User: The target is the bacterial aspartate carbamoyltransferase regulatory subunit.

Target sequence: MEVTAIKAGIVIDHIAAGKGLHIFNKLNLAALGFPVVLLMNVSSKRMGKKDIIKIENFTAVDTAMLGLIDPTLTVNVIENCGVARKVRVSTPAVVKGLFACNNPRCVANADPNVIPTFHLHDEKARSYVCEYCEELTRV

Starting minibinder: GRKKYLERREKLIALMKELKLKKAAQEAFLQTLDNAHYNKPDKEQDIIYKEIIKQIKKAAKKQRAQ

Here is the predicted structure of the unmutated complex.
């Protein structure tokens, strides 16, 4: 399968197969109005199978959110039809506004002025602690 | 730190309202700013903020062309 190369923008590569749609939705890519391609289940020498996202003319991607979902993926900034630089993605230490607290009694679920905020608890387990109620959650 | 981040956040909200950007796009840009504040060094936060402004203007132009 061949897909049009982008002249400028971002390519999110080496996404674990099946996670691409989740990333697409979490980044609100459908709402931004830039051309975007999601490739699912493409062959990969490194991974066997992978997903890929290409976003034309858009570079303001939330790399903290990408690191939350999959810190092993690759983000390439494309300029002049080529990779200009790679953006590092790592597990974020603090996550704000990306998901609701699992505790229905948490102030973050009761007060619309409170933005859900989580602190990294265990990087390997991919678990976070809610800043307000201290409940653990896994991503 | 936090004062600068909050000032930037207010400026982005004002800009996106002025340009009449769709709500979902506004949320996406604010999400990027918020998480950069908590997870990136100050120098990288400055770069990300300037890039967000450029991308907001591009997004508004594309929205108007539709």
């Amino acid at each position: 399968m061949e897909v049009t190369a982008i002249k400028a923008g971002i390519v999110i590569d080496h996404i674990a197969a099946g996670k691409g749609l989740h990333i697409f939705n979490k980044l609100n890519l459908a709402a931004l109005g830039f051309p975007v391609v999601l490739l699912m289940n493409v062959s990969s020498k490194r991974m066997g199978k992978k997903d890929i996202i290409k976003i034309e003319n858009f570079t303001a991607v939330d790399t903290a959110m990408l690191g939350l979902i999959d810190p092993t993926l690759t983000v390439n900034v494309i300029e002049n039809c080529g990779v200009a630089r790679k953006v590092r993605v790592s597990t974020p230490a603090v996550v704000k506004g990306l998901f609701a607290c699992n505790n229905p009694r948490c102030v973050a679920n009761a007060d619309p002025n409170v933005i859900p905020t989580f602190h990294l608890h265990d990087e390997k387990a991919r678990s976070y602690v809610c800043e307000y109620c201290e409940e653990l959650t896994r991503v | 730190g936090r004062k600068k981040y909050l000032e930037r956040r207010e400026k982005l909200i004002a800009l996106m309202k002025e340009l009449k950007l769709k709500k979902a796009a506004q949320e996406a840009f604010l999400q990027t700013l918020d998480n950069a504040h908590y997870n990136k060094p100050d120098k990288e936060q400055d770069i990300i903020y300037k890039e967000i402004i450029k991308q907001i203007k591009k997004a508004a132009k594309k929205q108007r062309a539709q």

Reply: The structures and binding effects here are computed rather than measured, so they may be mistaken.

User: The first variant has tryptophan in place of the binder's Phe29, which rests against target Leu32, Phe58 and Ala60 from helix 2. True or false: it is predicted to bind less tightly than the starting design.

Reply: True, it is predicted to bind less tightly. No reliable bound arrangement emerges, so its contacts are unknown. The larger double ring may fit this hydrophobic patch poorly. The starting sequence remains the working design.

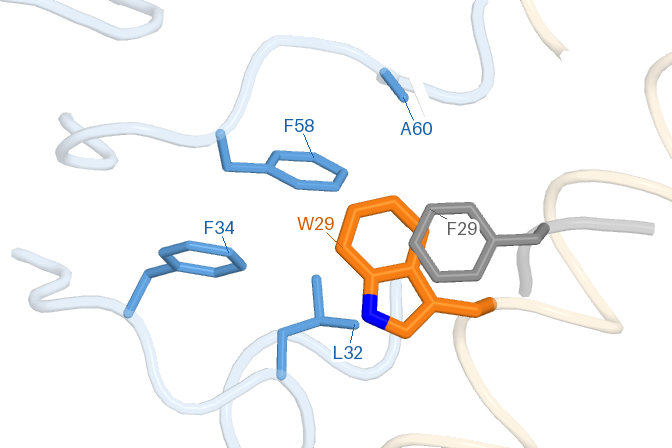
Tryptophan (orange) in place of binder Phe29 (gray), with target Leu32, Phe34, Phe58 and Ala60 (blue). The close-ups each come from a single predicted structure, whose polar contacts are dashed; some don't hold up in repeat predictions, and the text doesn't count them.

User: I wonder whether tyrosine in place of that same Phe29 makes for a weaker predicted binder.

Reply: Yes, a weaker one in the prediction, and its placement on the target is uncertain. Tyrosine adds only a hydroxyl, which may be costly to bury among nonpolar side chains. Phe29 stays.

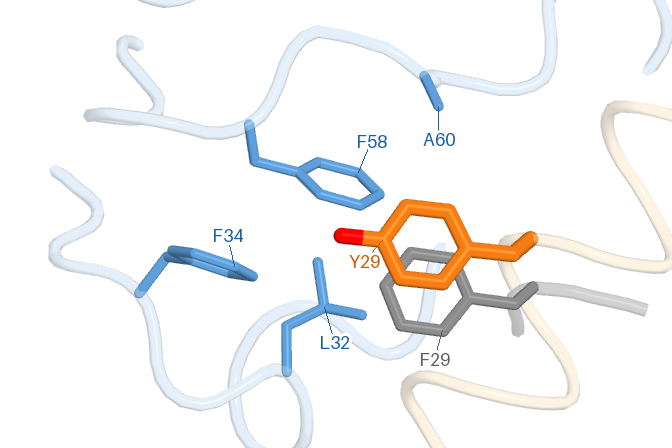
Tyrosine in place of binder Phe29, with target Leu32, Phe34, Phe58 and Ala60.

User: Binder Ala28, in helix 2, just grazes target Leu27, Asn28 and Leu32. With arginine in its place, does the variant hold on more tightly?

Reply: Seemingly not; its predicted grip loosens, and the mutation is dropped. There is no dependable structure to inspect, but a long, charged side chain may lack room here.

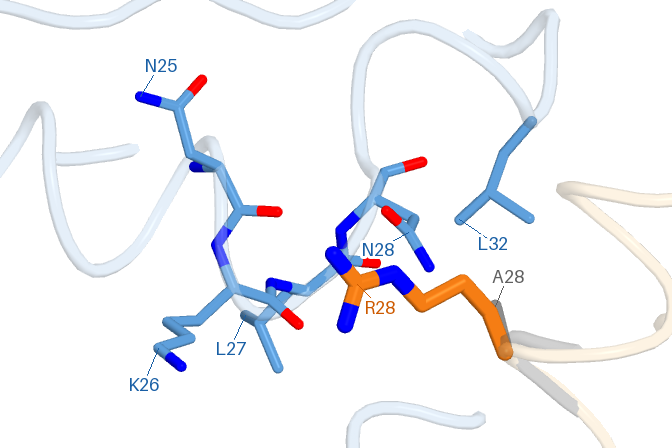
Arginine in place of binder Ala28, overlaid on the earlier design's pose, with target Leu27, Asn28 and Leu32.

User: Binder Gln31, also in helix 2, hydrogen-bonds to target Asp62 and lies against target Leu98. Does tyrosine in its place reduce affinity?

Reply: Yes, it reduces the predicted affinity, so Gln31 stays. The variant cannot be placed with confidence. Perhaps a rigid ring adapts to this site less easily than a flexible polar chain.

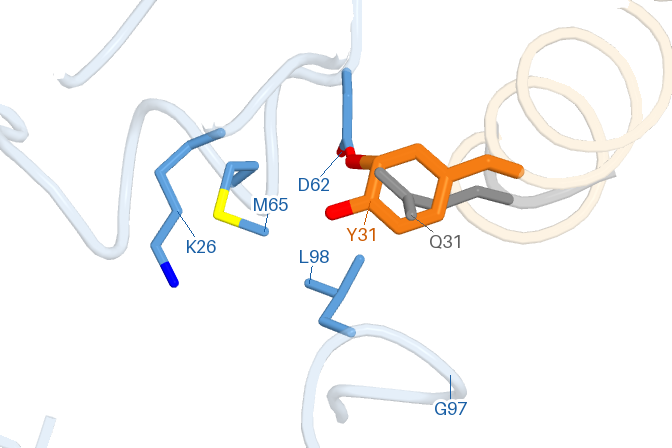
Tyrosine in place of binder Gln31, with target Lys26, Asp62, Met65 and Leu98.

User: One turn along, binder Asn35 hydrogen-bonds to target Asp62 and touches target Ala64. True or false: tryptophan in place of Asn35 loosens binding.

Reply: True, modelled binding is looser, with no trustworthy docking position. Swapping a small amide for a bulky ring plausibly disrupts the bond to the aspartate and crowds the site. Asn35 is retained.

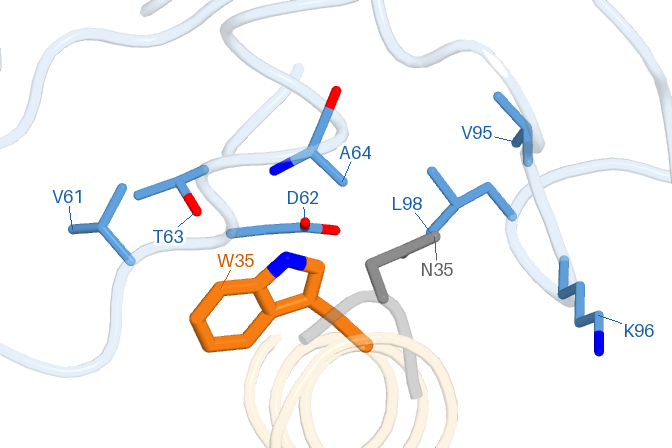
Tryptophan in place of binder Asn35, with target Asp62, Ala64, Lys96 and Leu98.

User: Binder Tyr38, late in helix 2, leans on target Val94 and Lys96 and hydrogen-bonds to that lysine. Can you tell me whether phenylalanine in its place makes a weaker binder?

Reply: Yes, it is expected to be weaker, and it is not kept. The complex is too uncertain to read. Since only the hydroxyl is removed, its hydrogen bond may matter in this design.

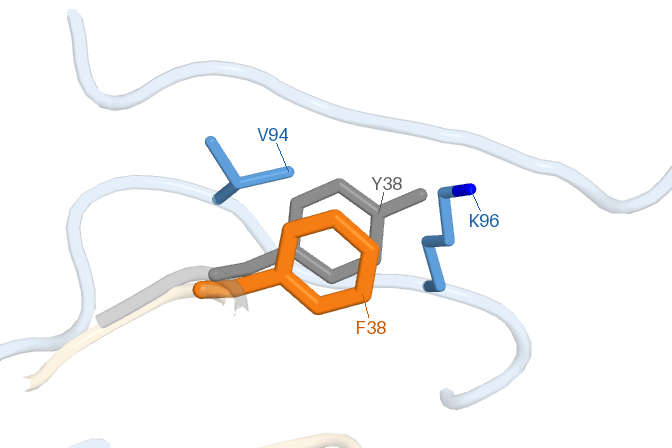
Phenylalanine in place of binder Tyr38, with target Val94 and Lys96.

User: In helix 3, binder Lys62 lies against target Phe34. Does a variant with leucine in place of Lys62 hold the target more tightly?

Reply: Seemingly yes, its predicted grip tightens, and it becomes the working design. Leu62 covers target Gly33 as well as Phe34. Elsewhere, hydrogen bonds appear between the binder's Ala24 backbone and target Asn28, and between binder Gln55 and the target's Asn57 backbone. An uncharged, hydrophobic side chain probably suits the aromatic ring better than lysine does.

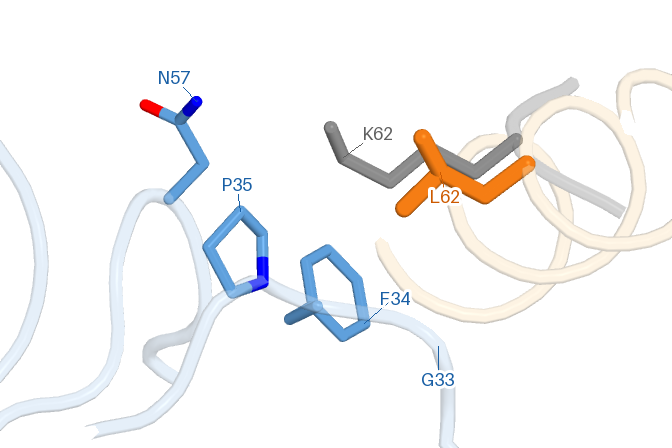
Leucine in place of binder Lys62, with target Gly33, Phe34, Pro35 and Asn57.

User: Does threonine in place of that Leu62, over target Gly33 and Phe34, reduce affinity?

Reply: Yes, computed affinity falls, and no clear binding position remains. Threonine is shorter and more polar, so it probably covers the ring less well. Leu62 carries forward.

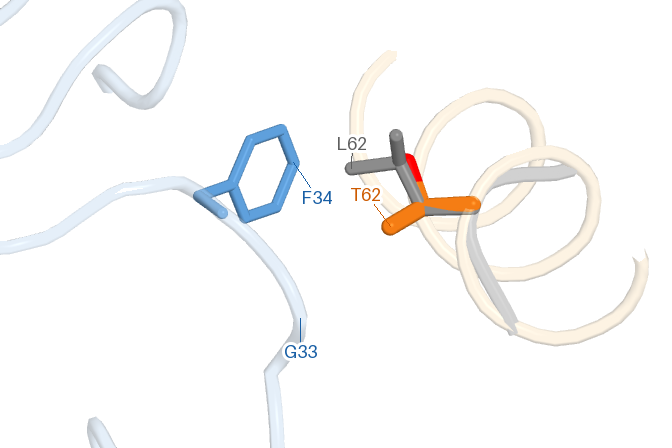
Threonine in place of binder Leu62, overlaid on the earlier design's pose, with target Gly33 and Phe34.

User: Binder Thr32, in helix 2, hydrogen-bonds to the target's Ala60 backbone and touches its Asp62. True or false: with isoleucine in place of Thr32, the variant binds less tightly than the working design.

Reply: False; it is predicted to bind far more tightly, and it takes over as the working design. Ile32 gives up the hydrogen bond and settles against target Phe58. Binder Ala28 now packs against target Leu32, binder Gln31 switches its hydrogen bond from target Asp62 to Asn28, and binder Asn35 trades contact with target Ala64 for Leu98. The backbone bond from binder Ala24 disappears. The likely gain is a better match to the hydrophobic surface around target Phe58.

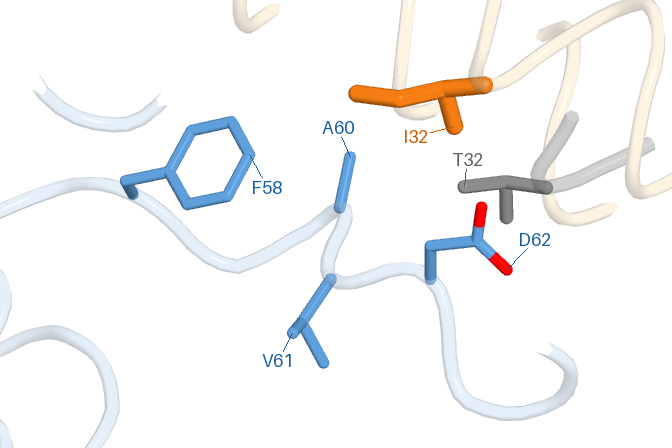
Isoleucine in place of binder Thr32, with target Phe58, Ala60, Val61 and Asp62.

User: Binder Ile52, in helix 3, only brushes target Ala60. I wonder whether glutamine in its place weakens binding.

Reply: Yes, predicted binding is weaker, so Ile52 stays. Gln52 makes no consistent target contact, and the binder shifts. Its Ala24 meets target Ala31 and its Ala25 and Ala28 meet target Phe58, while its Ala28 and Phe29 leave target Leu32. Isoleucine may help hold the binder's helices in register, an indirect role that these contacts cannot confirm.

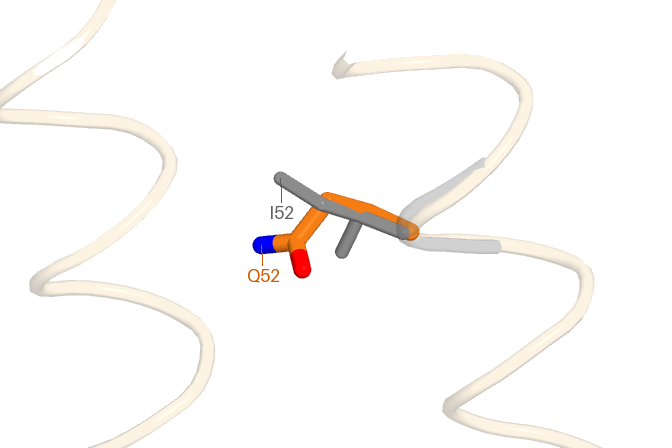
Glutamine in place of binder Ile52, with the old binder overlaid on the new pose.

User: Binder Gln55, in helix 3, touches target Phe58 and hydrogen-bonds to the side chain and backbone of target Thr59. Does asparagine in its place give a tighter hold?

Reply: Seemingly yes; the modelled hold is tighter, and this is now the working design. Asn55 keeps those interactions and adds packing and a backbone hydrogen bond with target Ala60. Binder Ile48 also reaches that alanine and binder Lys58 meets target Asn57, though binder Ala28 leaves target Asn28. The shorter amide may let helix 3 sit closer to this loop.

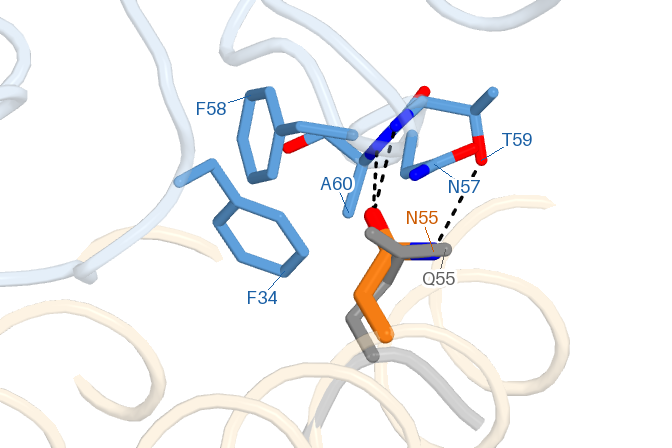
Asparagine in place of binder Gln55, with target Asn57, Phe58, Thr59 and Ala60.

User: Lys40, in a binder loop, hydrogen-bonds to target Thr63 and rests on both it and Ala64. Does methionine in place of Lys40 reduce affinity?

Reply: No, it leaves predicted affinity about as it is, and Lys40 remains. Met40 merely skims target Asp62, Thr63 and Ala64. Either the lysine's contacts contribute little, or small adjustments elsewhere compensate, such as binder Glu51 packing against target Thr59.

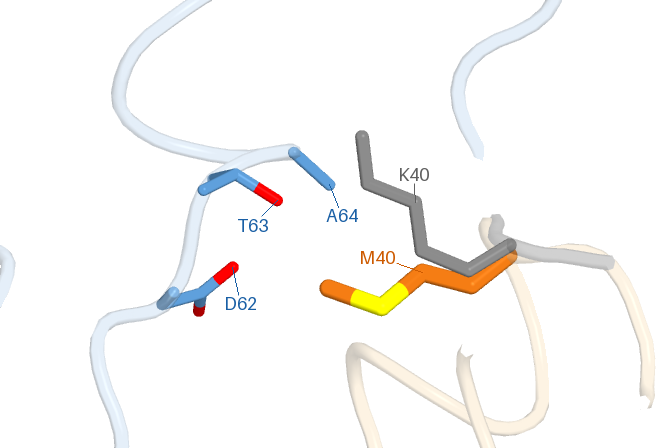
Methionine in place of binder Lys40, with target Asp62, Thr63 and Ala64.

User: Binder Ala25, in helix 2, hardly reaches target Ala31 and Leu32. True or false: threonine in its place makes binding less tight.

Reply: False; computed binding is roughly equal, and the working design is unchanged. Thr25 hydrogen-bonds to the target's Ala31 backbone and touches its Leu32. The new bond may only repay the cost of taking water off the hydroxyl.

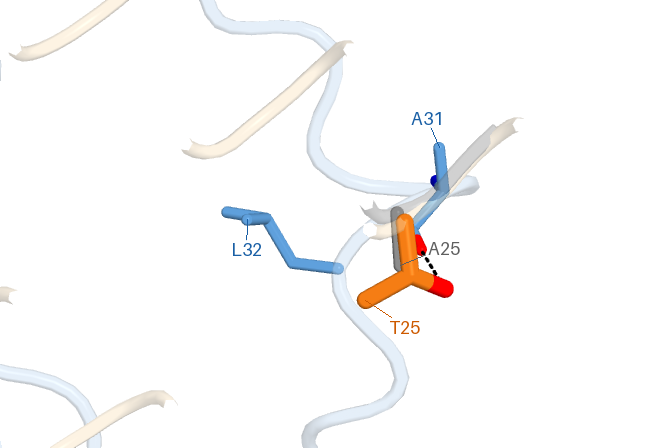
Threonine in place of binder Ala25, with target Ala31 and Leu32.

User: Might isoleucine in place of the same Ala25 make a weaker binder?

Reply: Not weaker, just about equivalent in the prediction, so alanine stays. Ile25 rests on target Leu32, while binder Gln31 loses its bond to target Asn28 and some packing appears elsewhere. Position 25 seems to lie at a tolerant edge of the interface.

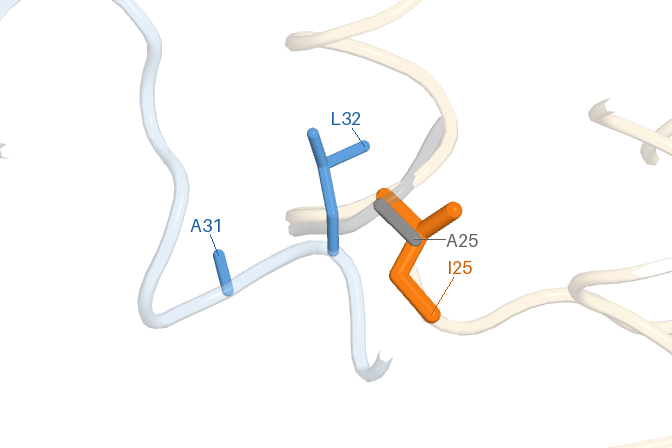
Isoleucine in place of binder Ala25, with target Ala31 and Leu32.

User: Binder Gln31 now hydrogen-bonds to the target's Asn28 and its Lys26 backbone. With arginine in place of Gln31, does the variant hold on more tightly?

Reply: Seemingly not; its predicted grip stays similar, and it is not adopted. Arg31 only grazes target Lys26, Met65 and Leu98, while binder Ala28 and Glu51 gain packing against target Asn28 and Thr59, respectively. The glutamine's bonds look dispensable. Flexibility may explain why arginine is tolerated where tyrosine is not, although the surrounding designs differ.

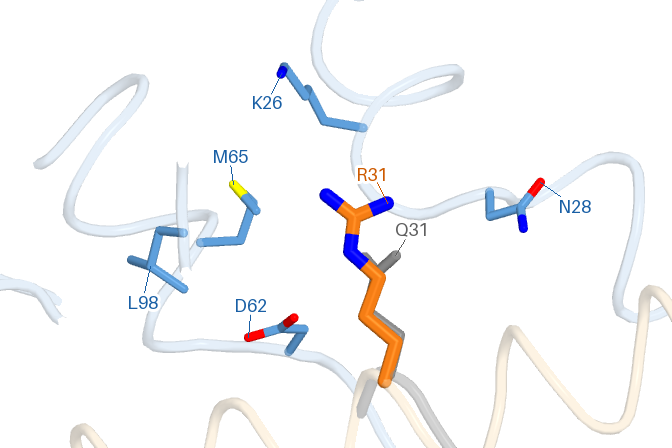
Arginine in place of binder Gln31, with target Lys26, Asn28, Met65 and Leu98.

User: In the working design, binder Tyr38 lies against target Lys96 and Ile115. Does phenylalanine in its place reduce affinity in this setting?

Reply: No, expected affinity is about the same, and Tyr38 stays. Phe38 touches the same residues. The tyrosine hydrogen-bonds to target Lys96 in the starting design but not here, which may be why the same mutation is costly only there.

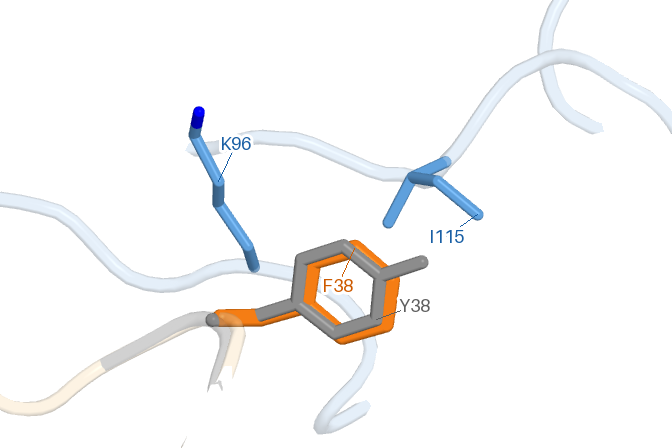
Phenylalanine in place of binder Tyr38, with target Lys96 and Ile115.

User: Binder Phe29 now sits against target Leu32 and Phe34. True or false: aspartate in place of Phe29 gives looser binding than the working design.

Reply: True, predicted binding is far looser, with no credible bound arrangement. Aspartate removes the ring and brings a charge to a hydrophobic patch, probably undoing a central anchor. Phe29 is kept.

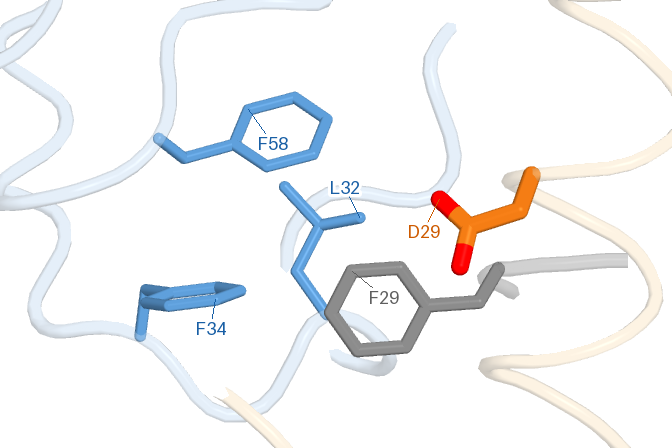
Aspartate in place of binder Phe29, with target Leu32, Phe34 and Phe58.

User: Next door, binder Ala28 touches target Leu32. I wonder whether leucine in place of Ala28 makes the binder weaker.

Reply: Yes, weaker as modelled, so Ala28 remains. Leu28 reaches target Leu29 as well as Leu32, but binder Gln31 loses its hydrogen bonds and binder Asn39 parts from target Leu98. As with arginine, extra bulk here may stop helix 2 from seating closely.

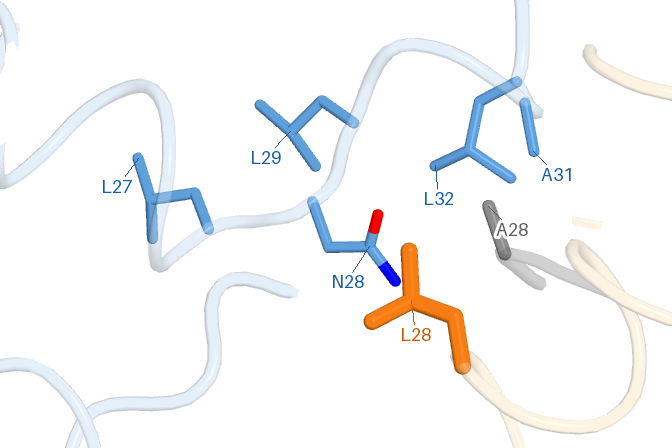
Leucine in place of binder Ala28, with target Asn28, Leu29 and Leu32.

User: Binder Ala24, early in helix 2, makes glancing contact with target Ala31. Does leucine in its place tighten the hold?

Reply: Seemingly not; the computed hold stays similar, and the mutation is left out. Leu24 still only brushes that alanine, though binder Ala28 gains contact with target Asn28. The added bulk probably lies mostly outside the interface.

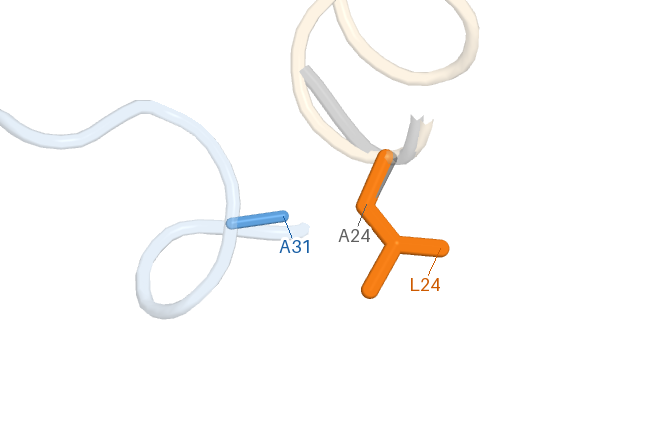
Leucine in place of binder Ala24, with target Ala31.

User: Which design comes out best overall?

Reply: The one with isoleucine in place of Thr32, asparagine in place of Gln55 and leucine in place of Lys62. It is predicted to bind far better than the starting design.

Its sequence: GRKKYLERREKLIALMKELKLKKAAQEAFLQILDNAHYNKPDKEQDIIYKEIIKNIKKAAKLQRAQ

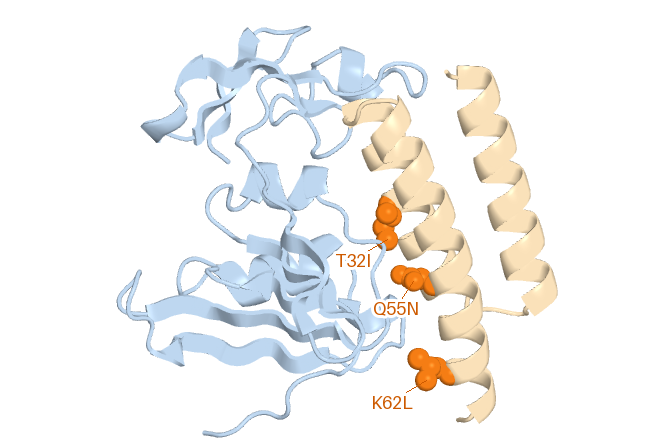
The whole final complex, with the target pale blue, the binder pale orange, and binder Ile32, Asn55 and Leu62 as orange spheres.

User: What does this target want from a binder?

Reply: The predictions favor well-fitted hydrophobic cover for the target's Leu32, Phe34, Phe58 and Ala60. On the binder, that means phenylalanine at 29, isoleucine at 32 and leucine at 62, with a small alanine at 28 and isoleucine at 52 as a likely indirect support.

Beside that patch, they favor compact amides: binder Asn55 bonding to target Thr59 and Ala60, and binder Asn35 bonding to target Asp62. A ring at binder position 38 lies against target Lys96, and its hydroxyl appears to matter only when it has a bonding partner. In the best design, binder positions 24, 25, 31 and 40 accept the replacements tried without a predicted gain.

The predictions argue against a larger, more polar or charged residue at binder position 29, bulk at 28, tyrosine at 31, tryptophan at 35, glutamine at 52 and a short polar side chain at 62.